Side-chain replacements in a minibinder against a Brevibacterium WXG100 protein

The starting design was a helical minibinder of 76 residues, modelled with its second and third helices lying against a WXG100 family type VII secretion target from Brevibacterium. All structures and binding outcomes described here were computed, not measured.

Target sequence: MDTSFEIAIKEWMHIADTLRTHGHQTSNLQGVAWHSISADAFKRDVEARATDFHTAASLAERVSHALAVHGQAVEAVSKVVLGR

Starting binder sequence: MSKKQRKKDEKKIKKLEKKYKKEKNPTKKKMLKADIDFLKYFIAAYDASDPEEFLKIWDKISESQDIFLDAVKELA

The two are predicted to dock like this:
Amino acid sequence: MDTSFEIAIKEWMHIADTLRTHGHQTSNLQGVAWHSISADAFKRDVEARATDFHTAASLAERVSHALAVHGQAVEAVSKVVLGR
Amino acid sequence: MSKKQRKKDEKKIKKLEKKYKKEKNPTKKKMLKADIDFLKYFIAAYDASDPEEFLKIWDKISESQDIFLDAVKELA
Repeated sequence: MDTSFEIAIKEWMHIADTLRTHGHQTSNLQGVAWHSISADAFKRDVEARATDFHTAASLAERVSHALAVHGQAVEAVSKVVLGR
Repeated sequence: MSKKQRKKDEKKIKKLEKKYKKEKNPTKKKMLKADIDFLKYFIAAYDASDPEEFLKIWDKISESQDIFLDAVKELA
């Protein structure tokens, strides 16, 4: 597998991990909120943002997987074409 | 926020700041800046002294999150 594909695959998995961490940290802010903050509006906003990060993390993982599949395909073609 | 978690997050901010200074790709640089800003405001949210201050910090967190997600979409 090409070294540039390996780097990109790892970078996208790191991006996915970061997005997932942001989602968890965002959800945890509900534990800091005071009782005087409107529970429904703030809670809904926090939950929506956490969901966005988890959704984005899933997509980043799919990008990483697609890069891995593509890199394997390029390697296979290179072996046929170049006799490697 | 525990003292252990705060120290861990502060170490992460310093690591990210080093990466930010070296990063040449404008989109990756924007992503790193947003990540740093998020962590700084996340820590600040735990230090807020009243609900009004907390919600102002939450607005800054939300802004940094929008920038981070936008950078991810741009890279994809």

Along binder helix 2, K28 formed a salt bridge with target E11, D35 hydrogen-bonded to target H22, and M31, F38, F42 and Y46 covered the target from I15 to V32. On helix 3, P51, F54 and L55 met the target loop around W34 and I37. Binder W58 lay among target T26, L29, F42, D45, V46 and R49, and binder S62 and D66 also engaged R49. From F68 onward, the binder covered a largely nonpolar patch including target W12, L19 and F53.

Each step replaced binder residues in the best design so far, called the reference. Replacements were carried forward only where stated.

Under D50I and L75V, the interface was predicted to become weaker. Loop residue D50 had only grazed target W34, and isoleucine made no lasting contact. On helix 3, V75 still met target W12. The shorter side chain may have covered that ring less well, but the two effects could not be separated.

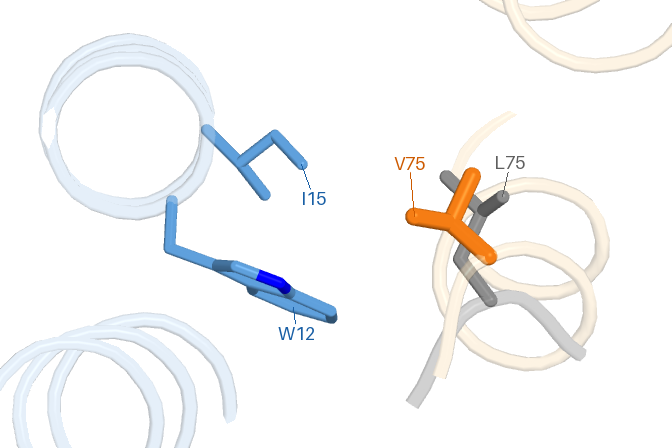
L75V beside target W12 and I15, with the old side chain gray, the new one orange and target residues blue. Each close-up shows one of several predicted models, with close polar atoms joined by dashes; a bond that most other predictions lack is treated as absent in the text.

Relative to the reference, F38Y with P51L weakened the predicted interaction. Y38 kept the packing on target H22 and Q25 and added a hydrogen bond to Q25. L51 still touched target W34 and I37, but binder L55 lost I37. Leucine may have disturbed the start of helix 3, a position that often suits proline.

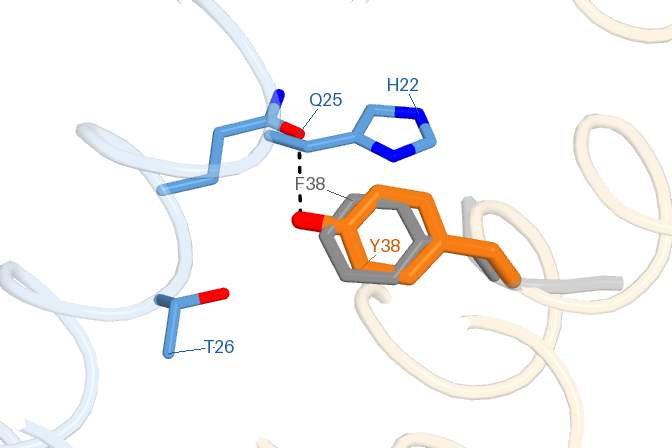
F38Y with target H22, Q25 and T26.

The modelled interface for F54W was likely worse than that of the reference. Tryptophan retained target V32, W34, I37 and F42 and reached A33, while binder I61 gained target L29. However, binder P51 lost target I37, and S62 no longer packed against target R49. The larger ring appeared to displace its neighbours.

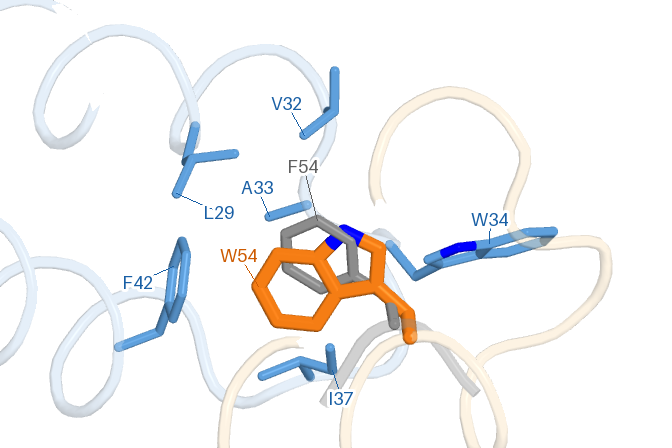
F54W among target L29, V32, A33, W34, I37 and F42.

Under F38S and W58I, the predicted interface became neither stronger nor weaker. S38 hardly reached target H22. I58 kept only target L29, giving up the tryptophan's broad packing and its hydrogen bond to target D45. Binder F42 gained target T26, but S62 lost target R49 and V72 lost target L19. The contacts did not explain why so much loss was tolerated.

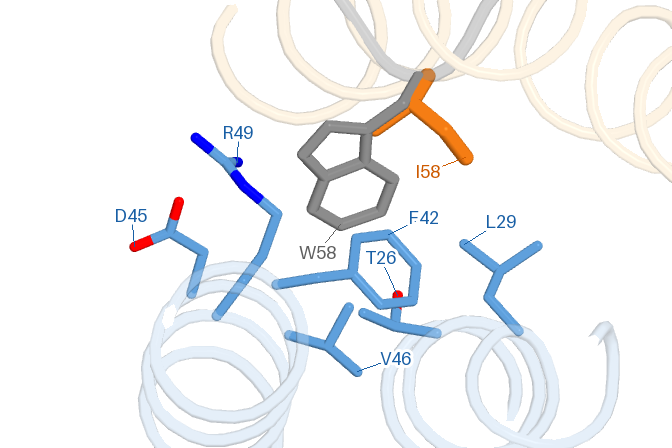
W58I among target T26, L29, F42, D45, V46 and R49.

Relative to the reference, A48F, P51L and S62E made the predicted interaction far weaker. No reliable binding arrangement emerged, so the new contacts were unknown. Previously, A48 and P51 had lain by target W34, and S62 had hydrogen-bonded to target R49. Added bulk at either site could have interfered.

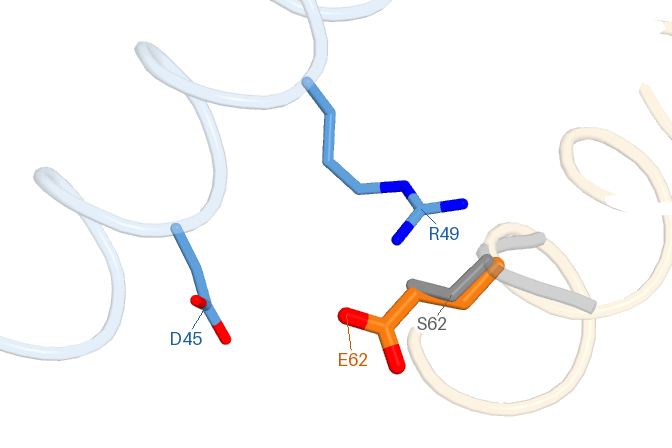
S62E with target D45 and R49.

The computed interface for Y46E, L55W and Q65R was likely far worse than the reference, and the binder again could not be placed with confidence. Y46 had covered target L29 and V32, L55 had met target I37, and Q65 had contacted target T26 and F53. Plausible liabilities included a charge on nonpolar surface and an arginine near target R49, but neither was tested alone.

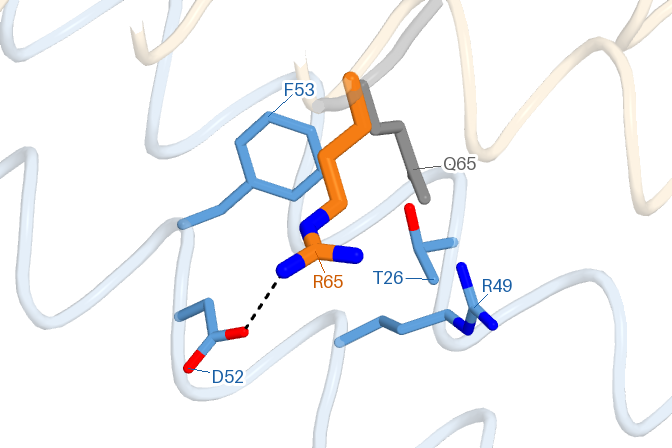
Q65R with target T26, R49, D52 and F53.

Under F42Y and S62A, the interface was predicted to become stronger. On binder helix 2, Y42 preserved the packing against target Q25 and L29. On helix 3, A62 still lay against target R49, now hydrogen-bonding through its backbone, and binder Q65 gained a hydrogen bond to the same arginine. The serine hydroxyl thus seemed dispensable, and alanine generally favors a helix. Both replacements entered the reference, with the credit undivided.

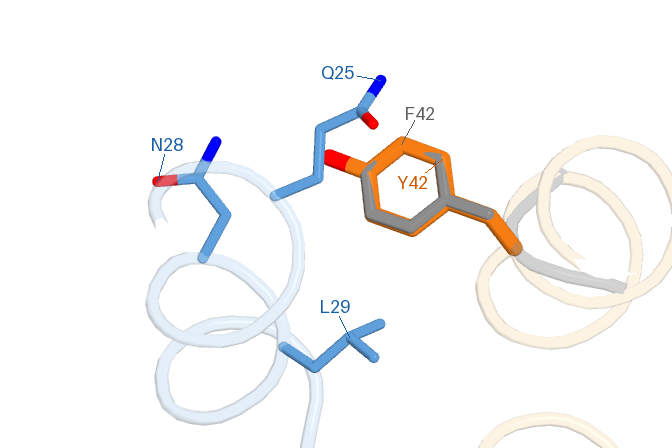
F42Y with target Q25, N28 and L29.

Relative to this reference, A62V left the predicted interaction about the same. Valine packed against target R49 without the backbone hydrogen bond, and binder W58 lost its packing on target D45. The position apparently had room for a small branched side chain.

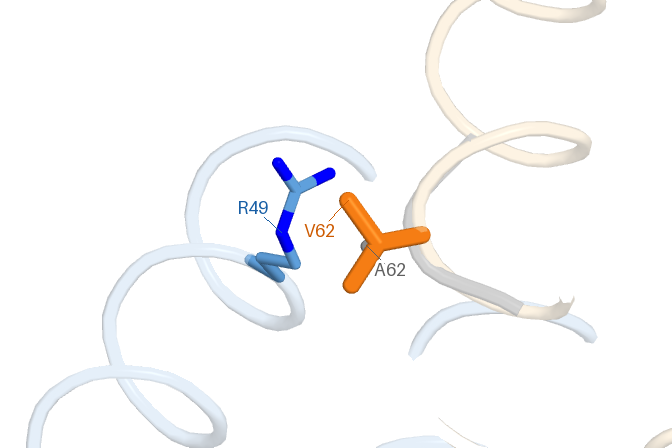
A62V beside target R49.

The modelled interface for D9E was likely equal to that of the reference. On helix 1, aspartate had scarcely reached target Q25, whereas the longer glutamate hydrogen-bonded to it. Such a peripheral bond may add little because it competes with water.

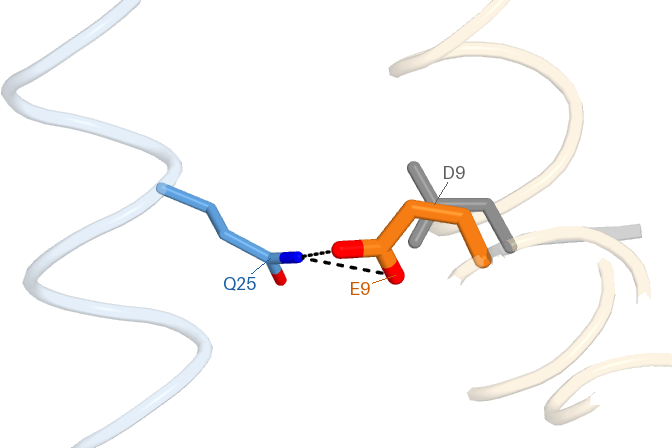
D9E beside target Q25.

Under D9Y, F68L and L69A, the interface was predicted to become much weaker. Y9 packed and hydrogen-bonded against target Q25. L68 kept target L19 but lost T18 and H22, and A69 no longer reached target F53. Binder F38 and L39 gained contacts, but Q65, V72 and A76 each lost one. Shrinking adjacent nonpolar side chains probably loosened the end of helix 3, although Y9 could have contributed.

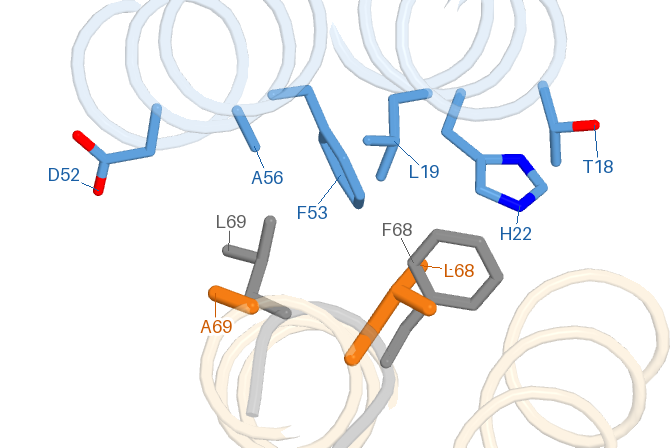
F68L and L69A with target T18, L19, H22, D52, F53 and A56.

Relative to the reference, E10L with F38Y made the predicted interaction neither stronger nor weaker. Position 10 on helix 1 had no persistent target contact with either side chain. Y38 again added a hydrogen bond to target Q25, with no evident benefit.

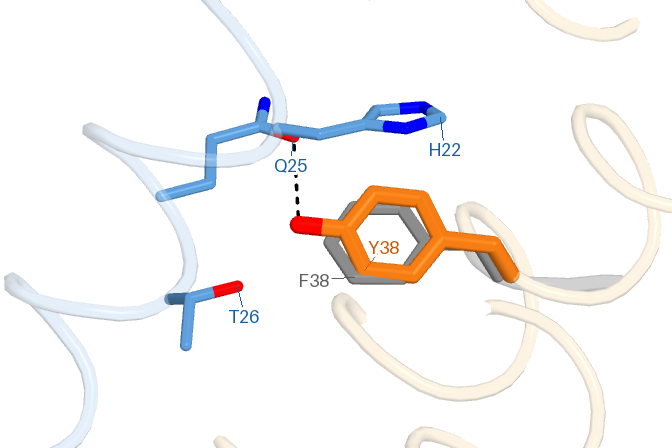
F38Y beside target H22, Q25 and T26.

The computed interface for F38Y, P51D and L55E was likely better than that of the reference. Y38 bonded to target Q25 as before. Where proline had touched target I37, D51 packed against target W34 and S36 and hydrogen-bonded to both the side chain and backbone of S36. E55 only brushed target I37, which leucine had packed against. Since Y38 had brought no earlier gain, the carboxylate's fit to this polar stretch of loop was a plausible cause, though not an isolated one. All three were carried forward.

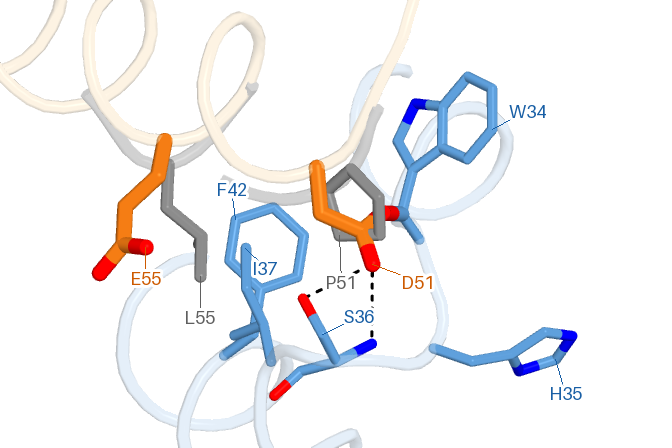
P51D and L55E with target W34, H35, S36, I37 and F42.

Under A48V, F54V and F68P, the predicted interface became far weaker, and no dependable complex was obtained. A48 had only skimmed target W34, but F54 had nestled between the target loop and target F42, and F68 had covered target T18, L19 and H22. Removing both rings while placing proline within helix 3 could have damaged packing and fold alike.

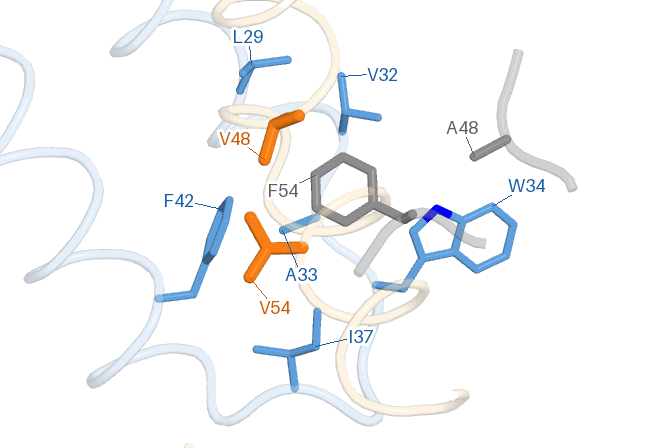
F54V and A48V laid onto the earlier design's pose, with target L29, V32, A33, W34, I37 and F42.

Relative to the reference, A62N with L75W left the predicted interaction essentially unchanged. N62 kept the packing on target R49 and hydrogen-bonded to it. W75 retained target W12 and extended to I15. Both side chains were accommodated, but their added contacts brought no net advantage.

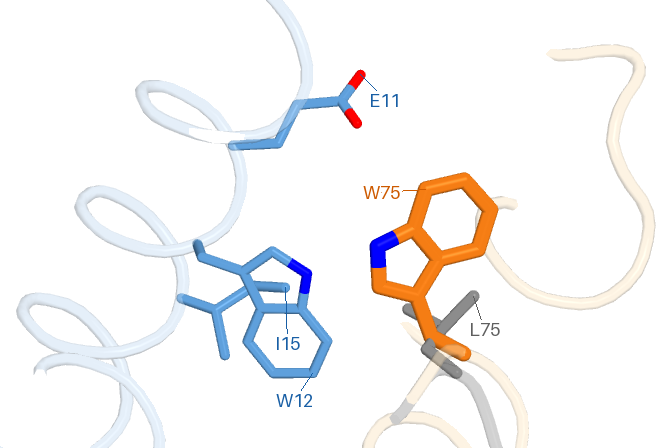
L75W with target E11, W12 and I15.

The modelled interface for Y41G was likely better than that of the reference. Neither residue at this helix 2 position held a contact with the target. Nearby, binder Y38 exchanged its hydrogen bond to target Q25 for bonds to the side chain of T26 and the backbone of H22 and T26. Binder D51 lost its packing on target W34, and F54 lost target I37. Removing the ring may have let helix 2 settle differently, an indirect effect at most. G41 joined the reference.

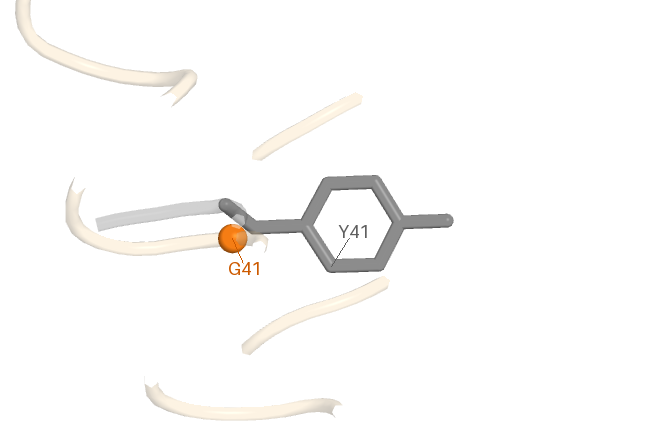
Y41G, with no target residue close enough to be drawn.

Under W58E, the interface was predicted to become far weaker. Glutamate formed a salt bridge with target R49, but kept only target F42 among the tryptophan's packing partners and sat close to the like-charged target D45. Binder Y38 also reverted to bonding with target Q25. Because isoleucine had been tolerated here alongside F38S, an ill-placed charge seemed a better explanation than lost bulk alone.

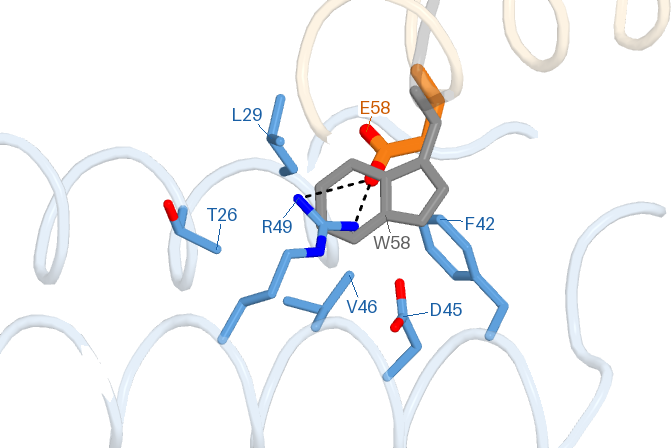
W58E among target T26, L29, F42, D45, V46 and R49.

Relative to the reference, Q65D made the predicted interaction much weaker. Glutamine had packed against target R49 and F53 and hydrogen-bonded to the arginine's side chain and backbone. Aspartate retained only F53, while binder Y38, L39 and Y42 each lost a contact. Despite a charge complementary to R49, it was probably too short, and it could not donate a hydrogen bond as the amide could.

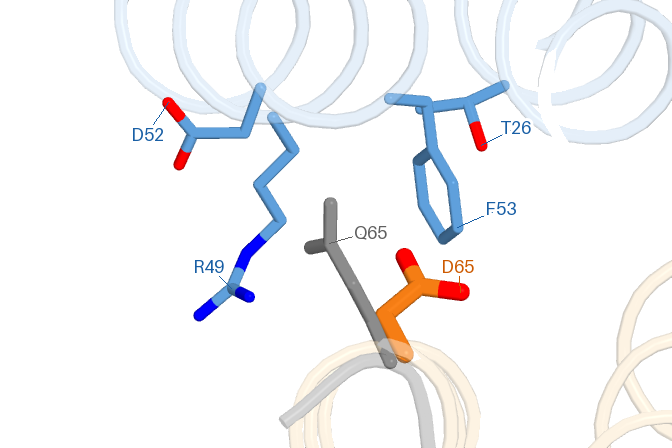
Q65D with target T26, R49, D52 and F53.

The computed interface for F68M was likely equal to that of the reference. Methionine kept target L19 and F53 and exchanged T18 for H22, while binder V72 lost target W12. A long, flexible nonpolar chain apparently could stand in for the ring.

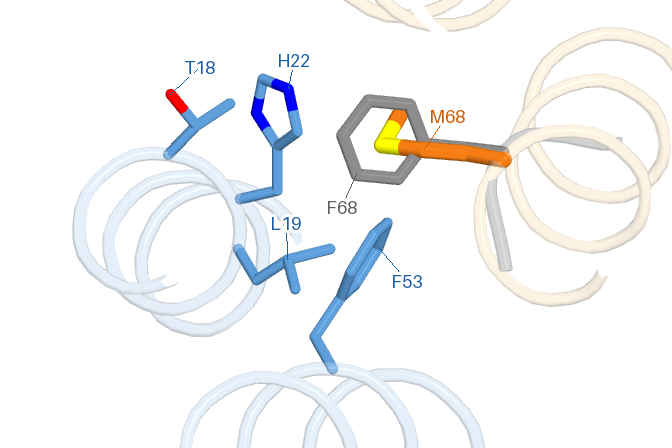
F68M with target T18, L19, H22 and F53.

The best design overall carried F38Y, Y41G, F42Y, P51D, L55E and S62A. Its interface was predicted with confidence and was far better than the starting one.

Final binder sequence: MSKKQRKKDEKKIKKLEKKYKKEKNPTKKKMLKADIDYLKGYIAAYDASDDEEFEKIWDKIAESQDIFLDAVKELA

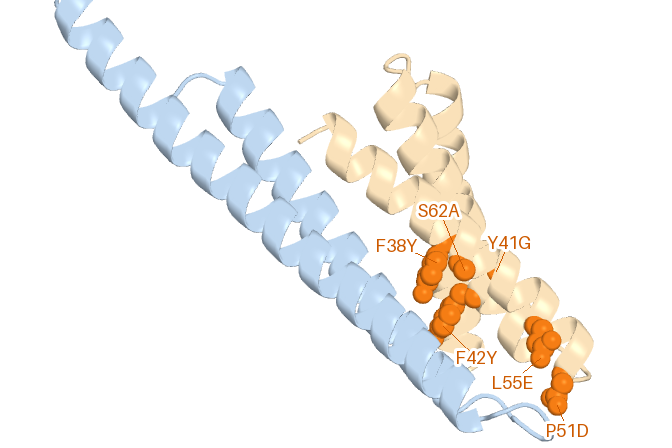
The final complex, with the target pale blue, the binder pale orange and side chains that differ from the start as orange spheres.

Overall, the predictions favored a nonpolar contact surface along helices 2 and 3, supported by well-placed hydrogen bonds. Binder position 54 suited phenylalanine against target V32, W34 and F42, and position 58 suited an uncharged, hydrophobic side chain. Phenylalanine or methionine at 68, together with L69, V72 and L75, covered the patch around target W12, L19 and F53. Target R49 was well served by glutamine at 65, a small neutral residue at 62 and the untested salt bridge from D66. The preferred combination also included aspartate at 51 facing target S36, tyrosines at 38 and 42 bonding to target T26 and N28, and glycine at 41.

The predictions disfavored tryptophan at 54, glutamate at 58 and aspartate at 65. Leucine at 51, proline at 68 and joint shrinkage of 68 and 69 were also suspect, though seen only alongside other replacements. Extra contacts at the margins, as from positions 9 and 75, offered no predicted gain.